Shaping a nanobody to a PPR protein

A phenylalanine sits in a loop between helices, with leucines and a valine on one side of it and acidic residues and a tyrosine on the other. This is our site on a PROP1-like PPR domain-containing protein from Hologalegina, of which we may be seeing just one domain.

The target: MRMLASGVSPNAYTYAVLIRVLVKDAKFLKDAKEYVLEMMDKGMRPNAETYTAVFKGLVREEKLDEAVQLLEQMKAKGFVPDEKAVGEVLADKRGSVFRNVMNILFGN

The starting nanobody: DVQLQESGGGLVQAGGSLRLSCAASGSIDSGYPTGWWRQAPGKEREFVARIDFTLSTSLADSVKGRFTISIDSAENTLALQMNRLKPEDTAVYYCFAVRLALYWGQGTQVTVSS

Folding the sequences together gives this model.
């Protein structure tokens, strides 16, 4: 189906722009998460800037369960998020809180 | 930028129906998400329904089976058909659209009396 007003089919750049807009608002973090997964279902691979923005937003809003779910869903679709890239965007807490969040996401 | 204007709110008896419309200053296209959130007195704004660039729709669990979201391309409007209304649906309903930013309408009041 052709998208008349947008003029183009969604590509990885379109998803990246959309996701960056959505993560700024706590009300749309679930939608941003879903769009990362949707782009992967369509065969696109999110870049680090895109998926780390979603993880940062989820942790900011204390939605660690959703962050874990996103990580597991991305792995199930054949994509392992870069732990270092995620860690770099989450370094806004005291060290023990940061380590706990990173252990929840990547430990085990 | 996009300007959004809601209409169709009002007072309705429980069990009744109401149809909200959202007119946009630009084309409402299926390429970018558009939809509805609502805010009841003393509560946080909550998601109601969304339609996106794949024409896929998403509805909150509390309204599934009762509400339908659609785009009327001839009128360039987003619509929310609300059936079997309950007092807990009472809220200000806001339409939204996502382009290069997130845009909100001013809201339309829906009141469902028991």
């Amino acid at each position: 189906m052709r998208m008349l007003a947008s003029g183009v089919s969604p590509n990885a750049y379109t998803y990246a722009v959309l996701i960056r807009v959505l993560v700024k608002d706590a009300k749309f973090l679930k939608d941003a998460k879903e769009y990362v997964l949707e782009m992967m279902d369509k065969g696109m691979r999110p870049n680090a800037e895109t998926y780390t923005a979603v993880f940062k937003g989820l942790v900011r809003e204390e939605k660690l369960d959703e962050a874990v779910q996103l990580l597991e869903q991305m792995k199930a679709k054949g994509f392992v998020p870069d732990e270092k890239a995620v860690g770099e965007v989450l370094a806004d807490k005291r060290g023990s809180v940061f380590r706990n969040v990173m252990n929840i996401l990547f430990g085990n | 930028d996009v300007q959004l204007q809601e209409s169709g709110g009002g007072l309705v008896q429980a069990g009744g129906s109401l149809r909200l419309s959202c007119a946009a200053s630009g084309s409402i296209d299926s390429g970018y998400p558009t939809g509805w959130w609502r805010q009841a007195p003393g509560k946080e704004r909550e998601f109601v329904a969304r339609i996106d660039f794949t024409l896929s729709t998403s509805l909150a669990d509390s309204v599934k089976g009762r509400f339908t979201i659609s785009i009327d391309s001839a009128e360039n409007t987003l619509a929310l058909q609300m059936n079997r209304l309950k007092p807990e649906d009472t809220a200000v309903y806001y339409c939204f659209a996502v382009r290069l930013a997130l845009y909100w309408g001013q809201g339309t009041q829906v009141t469902v009396s028991s």

Residues are numbered sequentially along each chain, with no antibody scheme. Nothing here is measured in a lab: every structure and every effect on binding is a computed prediction. Mutations are always in the binder, and each round is compared with the baseline, the best design so far.

1. Say we put F53->M/L102->G into CDR2 and CDR3, where neither residue has known contacts because the starting binder cannot be placed reliably. Gain, loss, or no real change? A predicted loss. The variant cannot be placed either, so no contacts explain it.

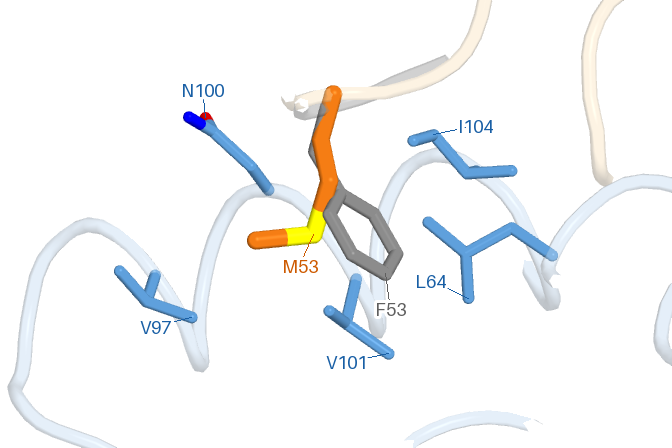
F53->M near target V97, V101 and I104, with the old binder overlaid on the new pose; in close-ups the old side chain is gray, the new orange and the target blue. Dashes in these pictures mark polar contacts in a single prediction; the text follows the consensus of the predictions, so the two can differ.

2. Would D29->L/G31->L, at two CDR1 positions also without known contacts, be predicted to bind more weakly or more strongly than the baseline? More weakly, the prediction says. The pose remains uncertain and offers no explanation.

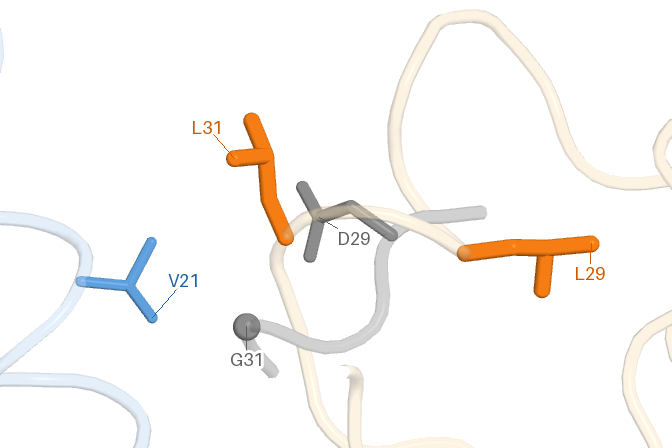
D29->L/G31->L near target V21, with the old binder overlaid on the new pose.

3. Would we regret ordering P33->L/L100->N, in CDR1 and CDR3, again with no contacts to go on? No, predicted binding improves greatly, and this becomes the baseline. A credible pose appears, with L33 against target L18 and L22 and N100 grazing target V21. Leucine plausibly suits that greasy patch, though the two mutations share the credit.

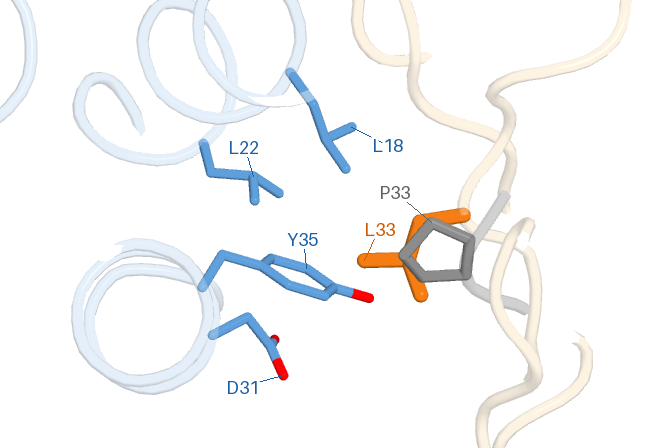
P33->L among target L18, L22, D31 and Y35.

4. Does R50->Y/R99->N affect binding? R50, in CDR2, forms salt bridges with target D31 and E34, while R99, in CDR3, brushes target V17, L18 and V21. It seems to: predicted binding weakens sharply. The pose becomes unreliable, probably because tyrosine has no positive charge for the two acids, although R99 changes too.

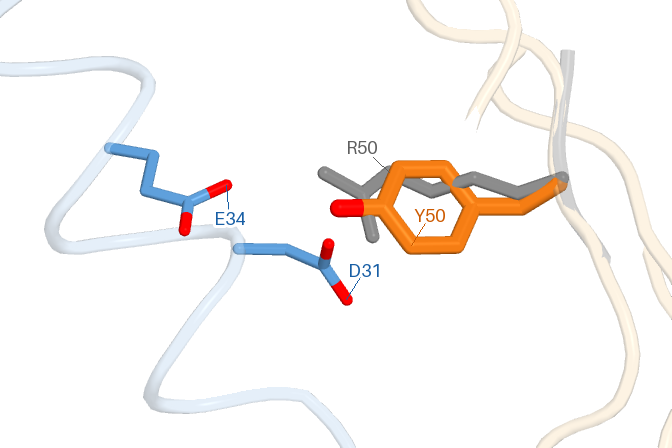
R50->Y beside target D31 and E34, with the variant overlaid on the earlier pose.

5. Is D29->G/R50->I expected to enhance or reduce affinity, given that D29 only grazes target R2 and R50 bridges the acidic pair? Expected to reduce it, by a lot. Again no dependable pose survives. Isoleucine offers carboxylates neither charge nor hydrogen bonds, and losing R50 is what this round shares with the previous one.

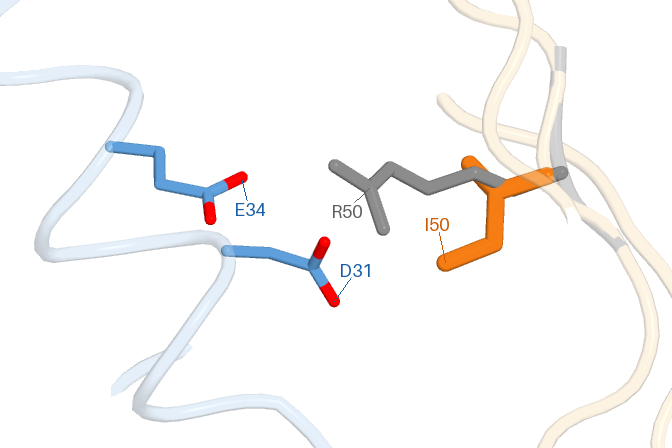
R50->I beside target D31 and E34, with the variant overlaid on the earlier pose.

6. Suppose we make L55->R/L102->F, where L55 in CDR2 has no lasting contact and L102 rests on target D25 and F28. Gain, loss, or neither? No real change is predicted, so the baseline stays. R55 finds no partner, while F102 keeps both contacts and adds target V21 and L22. A larger hydrophobe apparently fits without extra benefit.

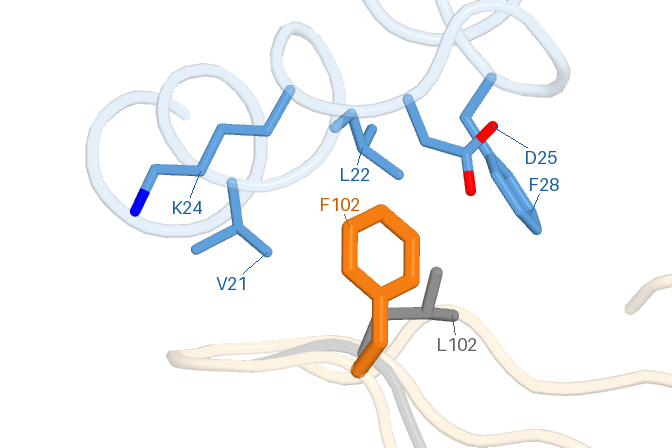
L102->F among target V21, L22, D25 and F28.

7. Is D29->E/T54->D expected to bind more weakly or more strongly? D29 brushes target R2, and T54, in CDR2, lies at the fringe of target P10, Y15, E38 and K42. Much more weakly, as modelled. E29 holds no contact, D54 lands near the negative target E38, and the pose shifts, costing R50 its bridge to target E34. Charge repulsion is a reasonable suspect.

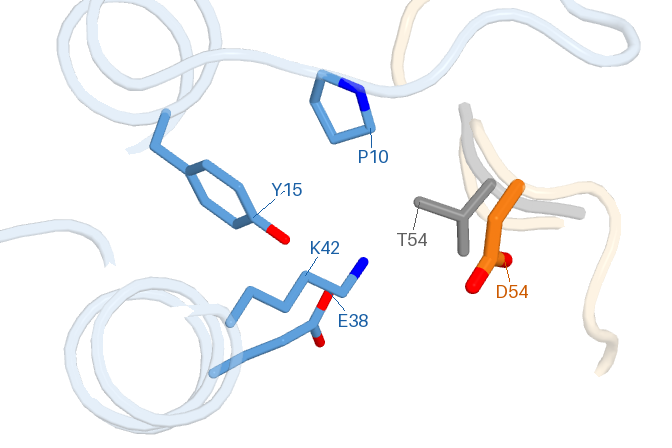
T54->D near target P10, Y15, E38 and K42.

8. Is D29->L/R99->K an order we would regret, with D29 just reaching target R2 and R99 skimming target V17, L18 and V21? Not really; predicted binding is about the same, and we keep the baseline. The pose moves and L29 sits free, but K99 retains the light contacts, as one long, positive side chain might when replacing another.

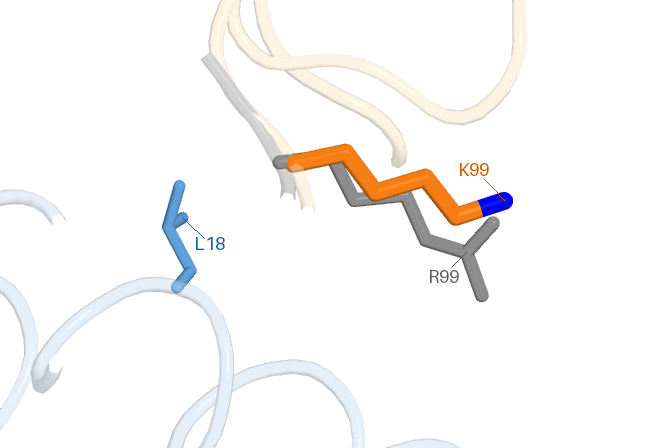
R99->K beside target L18.

9. Does F96->W/V98->Y matter to binding? In CDR3, F96 lies against target F28, and V98 against target L18, V21 and L22. It seems to: predicted binding falls steeply. The binder can no longer be placed with confidence. Both replacements are bulkier, so crowding is plausible, but we cannot tell which is responsible.

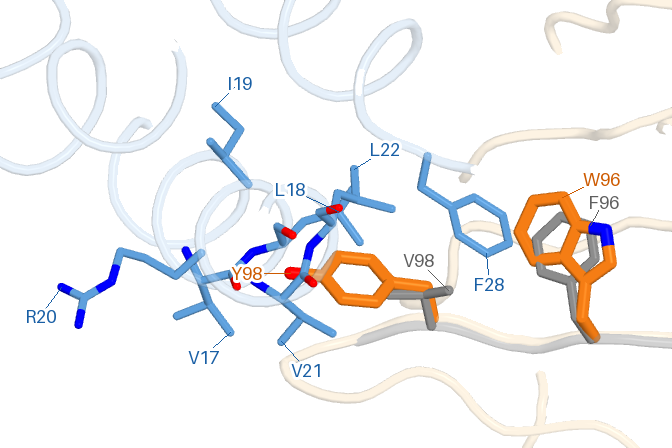
F96->W/V98->Y near target L18, V21, L22 and F28, with the variant overlaid on the earlier pose.

10. Should we expect D52->N/L55->P to raise or lower affinity? D52, in CDR2, leans on and hydrogen-bonds to target Y35, close to the like-charged target E38; L55 has no regular partner. We should expect it to lower affinity. N52 keeps the hydrogen bond but loses the packing, P55 stays free, and binder A24, S30 and G31 gain contacts with the target's N-terminus. Removing an apparent charge clash is not enough, and proline may also strain the loop.

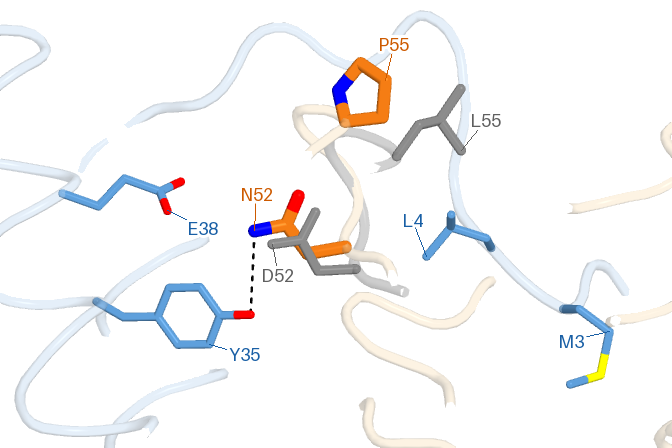
D52->N/L55->P near target L4, Y35 and E38.

11. Say we engineer Y32->L/T34->I into CDR1, where neither residue touches the target consistently. Gain, loss, or no real change? A predicted gain, and we carry both forward as the baseline. L32 settles against target V17 and L18, I34 stays out of contact, and R50 adds a hydrogen bond to target Y35. L32 probably extends the hydrophobic contact, though I34 could help indirectly.

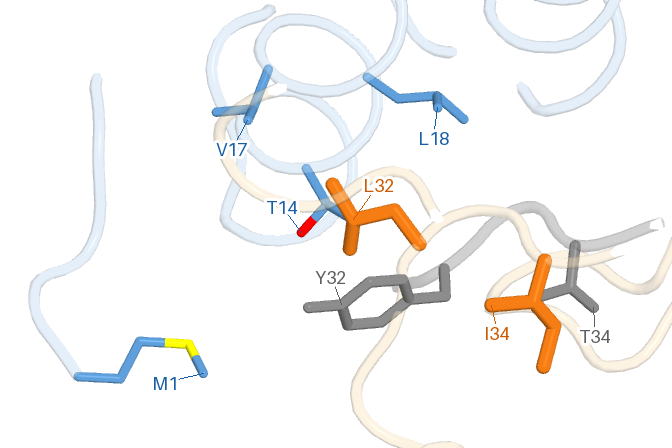
Y32->L/T34->I near target T14, V17 and L18.

12. Would F96->Y/L102->S be predicted weaker or stronger than the baseline, when both old residues press on target F28 and L102 also meets target D25? Weaker, by prediction. Both still reach F28, but S102 loses D25, and new contacts from L33 to target Y35 and V98 to target L22 do not compensate. Two added hydroxyls may suit the aromatic ring's surroundings poorly.

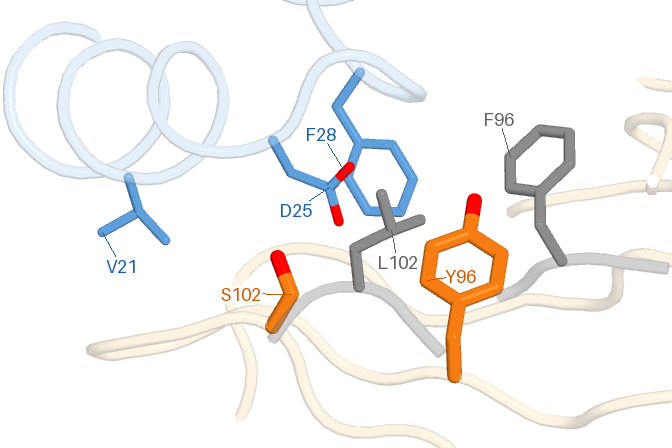
F96->Y/L102->S near target V21, D25 and F28.

13. Would we be sorry to order D52->Y/T54->S, given D52's hydrogen bond to target Y35 and T54's light touch on target Y15, E38 and K42? Probably; predicted binding gets much worse. Y52 hydrogen-bonds to target D31 and lies against target E34 and Y35, while S54 bonds to E38. But the pose shifts: L32 loses target V17, L33 loses target L18, and R50 loses its bond to Y35. The new contacts seem to come at the expense of more valuable ones.

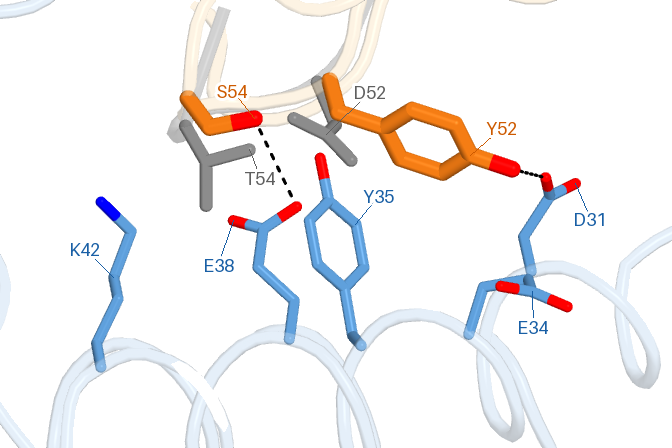
D52->Y/T54->S near target D31, E34, Y35 and E38, with the old binder overlaid on the new pose.

14. Does F53->M/N100->D affect binding, with F53 resting on target T14, Y15 and L18 and N100 skimming target V21? It doesn't appear to in the prediction, and the baseline stands. M53 covers the same residues plus target P10, and D100 still skims V21. A flexible hydrophobe can apparently stand in for the ring.

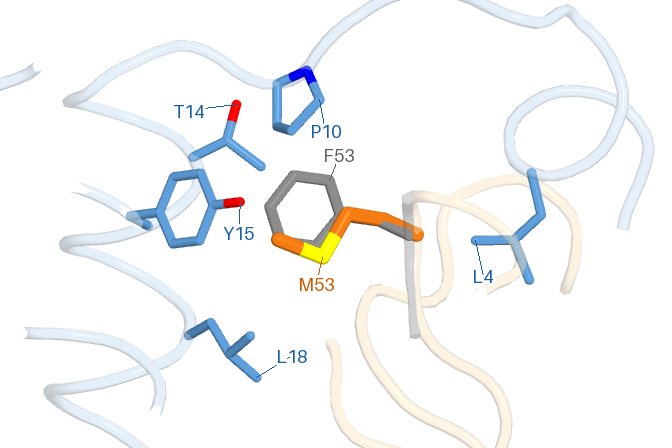
F53->M near target P10, T14, Y15 and L18, with the old binder overlaid on the new pose.

15. Is L33->R/F96->Y expected to enhance or reduce affinity? L33 nestles among target L18, L22 and F28, and F96 adjoins that same F28. Expected to reduce it. Y96 keeps its contact, while R33 trades the hydrophobic trio for a salt bridge to target D31 and a hydrogen bond to target Y35. That looks like a poor exchange, though Y96 may share the blame.

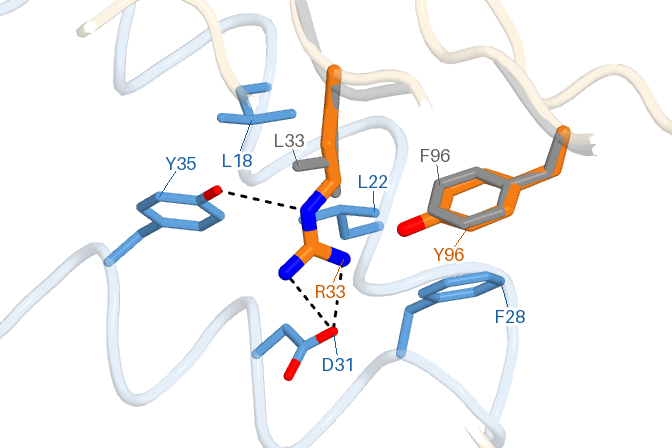
L33->R/F96->Y near target L18, L22, F28, D31 and Y35, with the old binder overlaid on the new pose.

16. Suppose we try D29->L/T54->M, where D29 now has no stable contact and T54 brushes target Y15, E38 and K42. Gain, loss, or neither? Neither, as modelled, so the baseline is unchanged. L29 stays free and M54 only grazes target N11, Y15 and K42, presumably burying too little to matter.

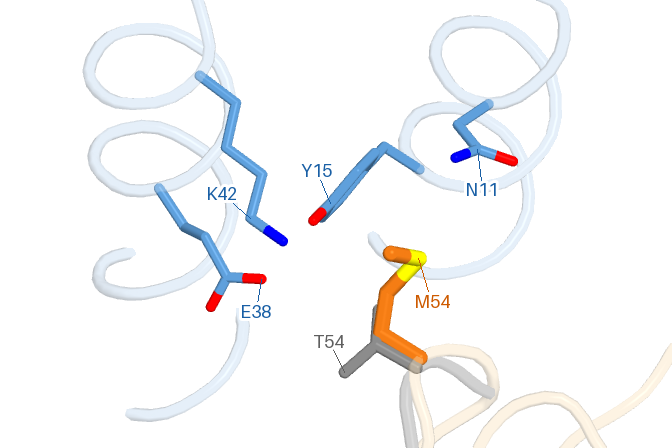
T54->M near target N11, Y15, E38 and K42.

17. Would R50->H/A101->V be predicted to bind more weakly or more strongly? R50 engages target D31, E34 and Y35, while A101, in CDR3, just reaches target V21. Far more weakly, the prediction says. No trustworthy pose remains. V101 may contribute, but histidine is shorter than arginine and mostly neutral, so it probably cannot hold both acids.

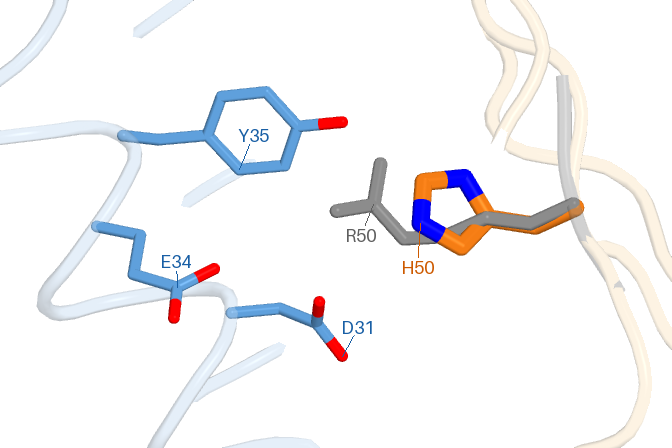
R50->H near target D31, E34 and Y35, with the variant overlaid on the earlier pose.

18. Would we regret T54->Q/L102->N, which alters the fringe contact with target Y15, E38 and K42 and the leucine on target D25 and F28? Probably; predicted binding drops heavily. The pose is again uncertain. Position 102 has tolerated phenylalanine, while its glycine and serine variants fared worse, so losing a hydrophobe there is a likely cause, though Q54 is not cleared.

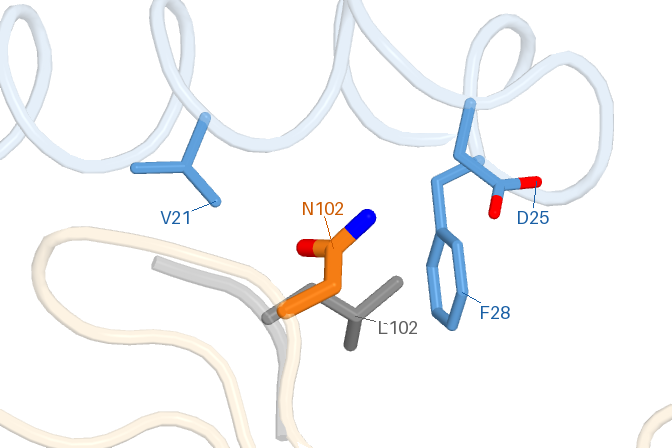
L102->N near target V21, D25 and F28, with the variant overlaid on the earlier pose.

19. Does D52->N/R99->K affect binding, with D52 bonded to target Y35 and R99 brushing target V17 and V21? It seems to: predicted binding weakens. N52 and K99 keep those contacts, and binder G31, I34 and I51 gain others near the target's N-terminus, but R50 loses its hydrogen bond to Y35. Since K99 was tolerated earlier and both N52 variants decline, suspicion falls on N52; perhaps aspartate helps position R50.

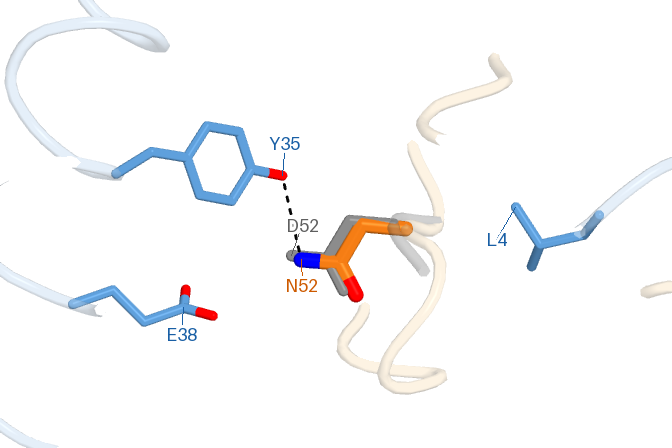
D52->N near target L4, Y35 and E38, with the old binder overlaid on the new pose.

The best design is the one from round 11, carrying Y32->L/P33->L/T34->I/L100->N. It is predicted to bind far better than the start, with a confidently modelled interface.

Its sequence: DVQLQESGGGLVQAGGSLRLSCAASGSIDSGLLIGWWRQAPGKEREFVARIDFTLSTSLADSVKGRFTISIDSAENTLALQMNRLKPEDTAVYYCFAVRNALYWGQGTQVTVSS

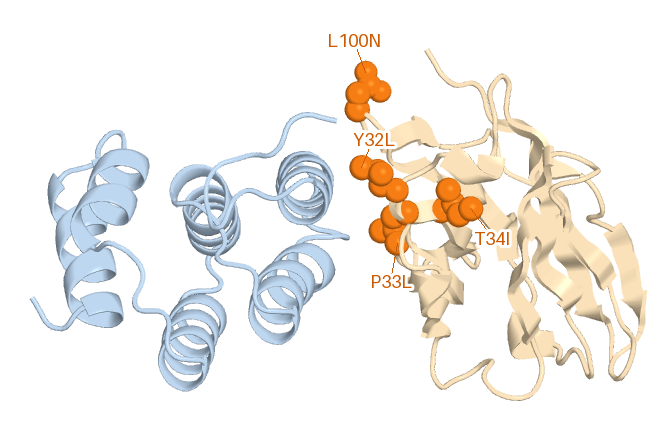
The final complex, with the target pale blue, the binder pale orange and side chains that differ from the start as orange spheres.

So what does this target want? The predictions favor compact hydrophobes at binder positions 32, 33 and 98 over target V17, L18, V21 and L22, with phenylalanine or methionine at 53 against target T14, Y15 and L18. Around target F28 they favor phenylalanine at 96 and leucine or phenylalanine at 102, joined by the framework's W37 and W104, which also meet target K27 and were never varied. On the polar side they favor arginine at 50 for target D31, E34 and Y35, and aspartate at 52 for Y35, despite nearby E38.

Because the mutations come in pairs, individual blame remains an inference. Still, the predictions argue against replacing R50 or D52, putting an acid at 54 beside target E38, enlarging 96 and 98 together, or giving up hydrophobic contact at 33 or 102 for a polar side chain.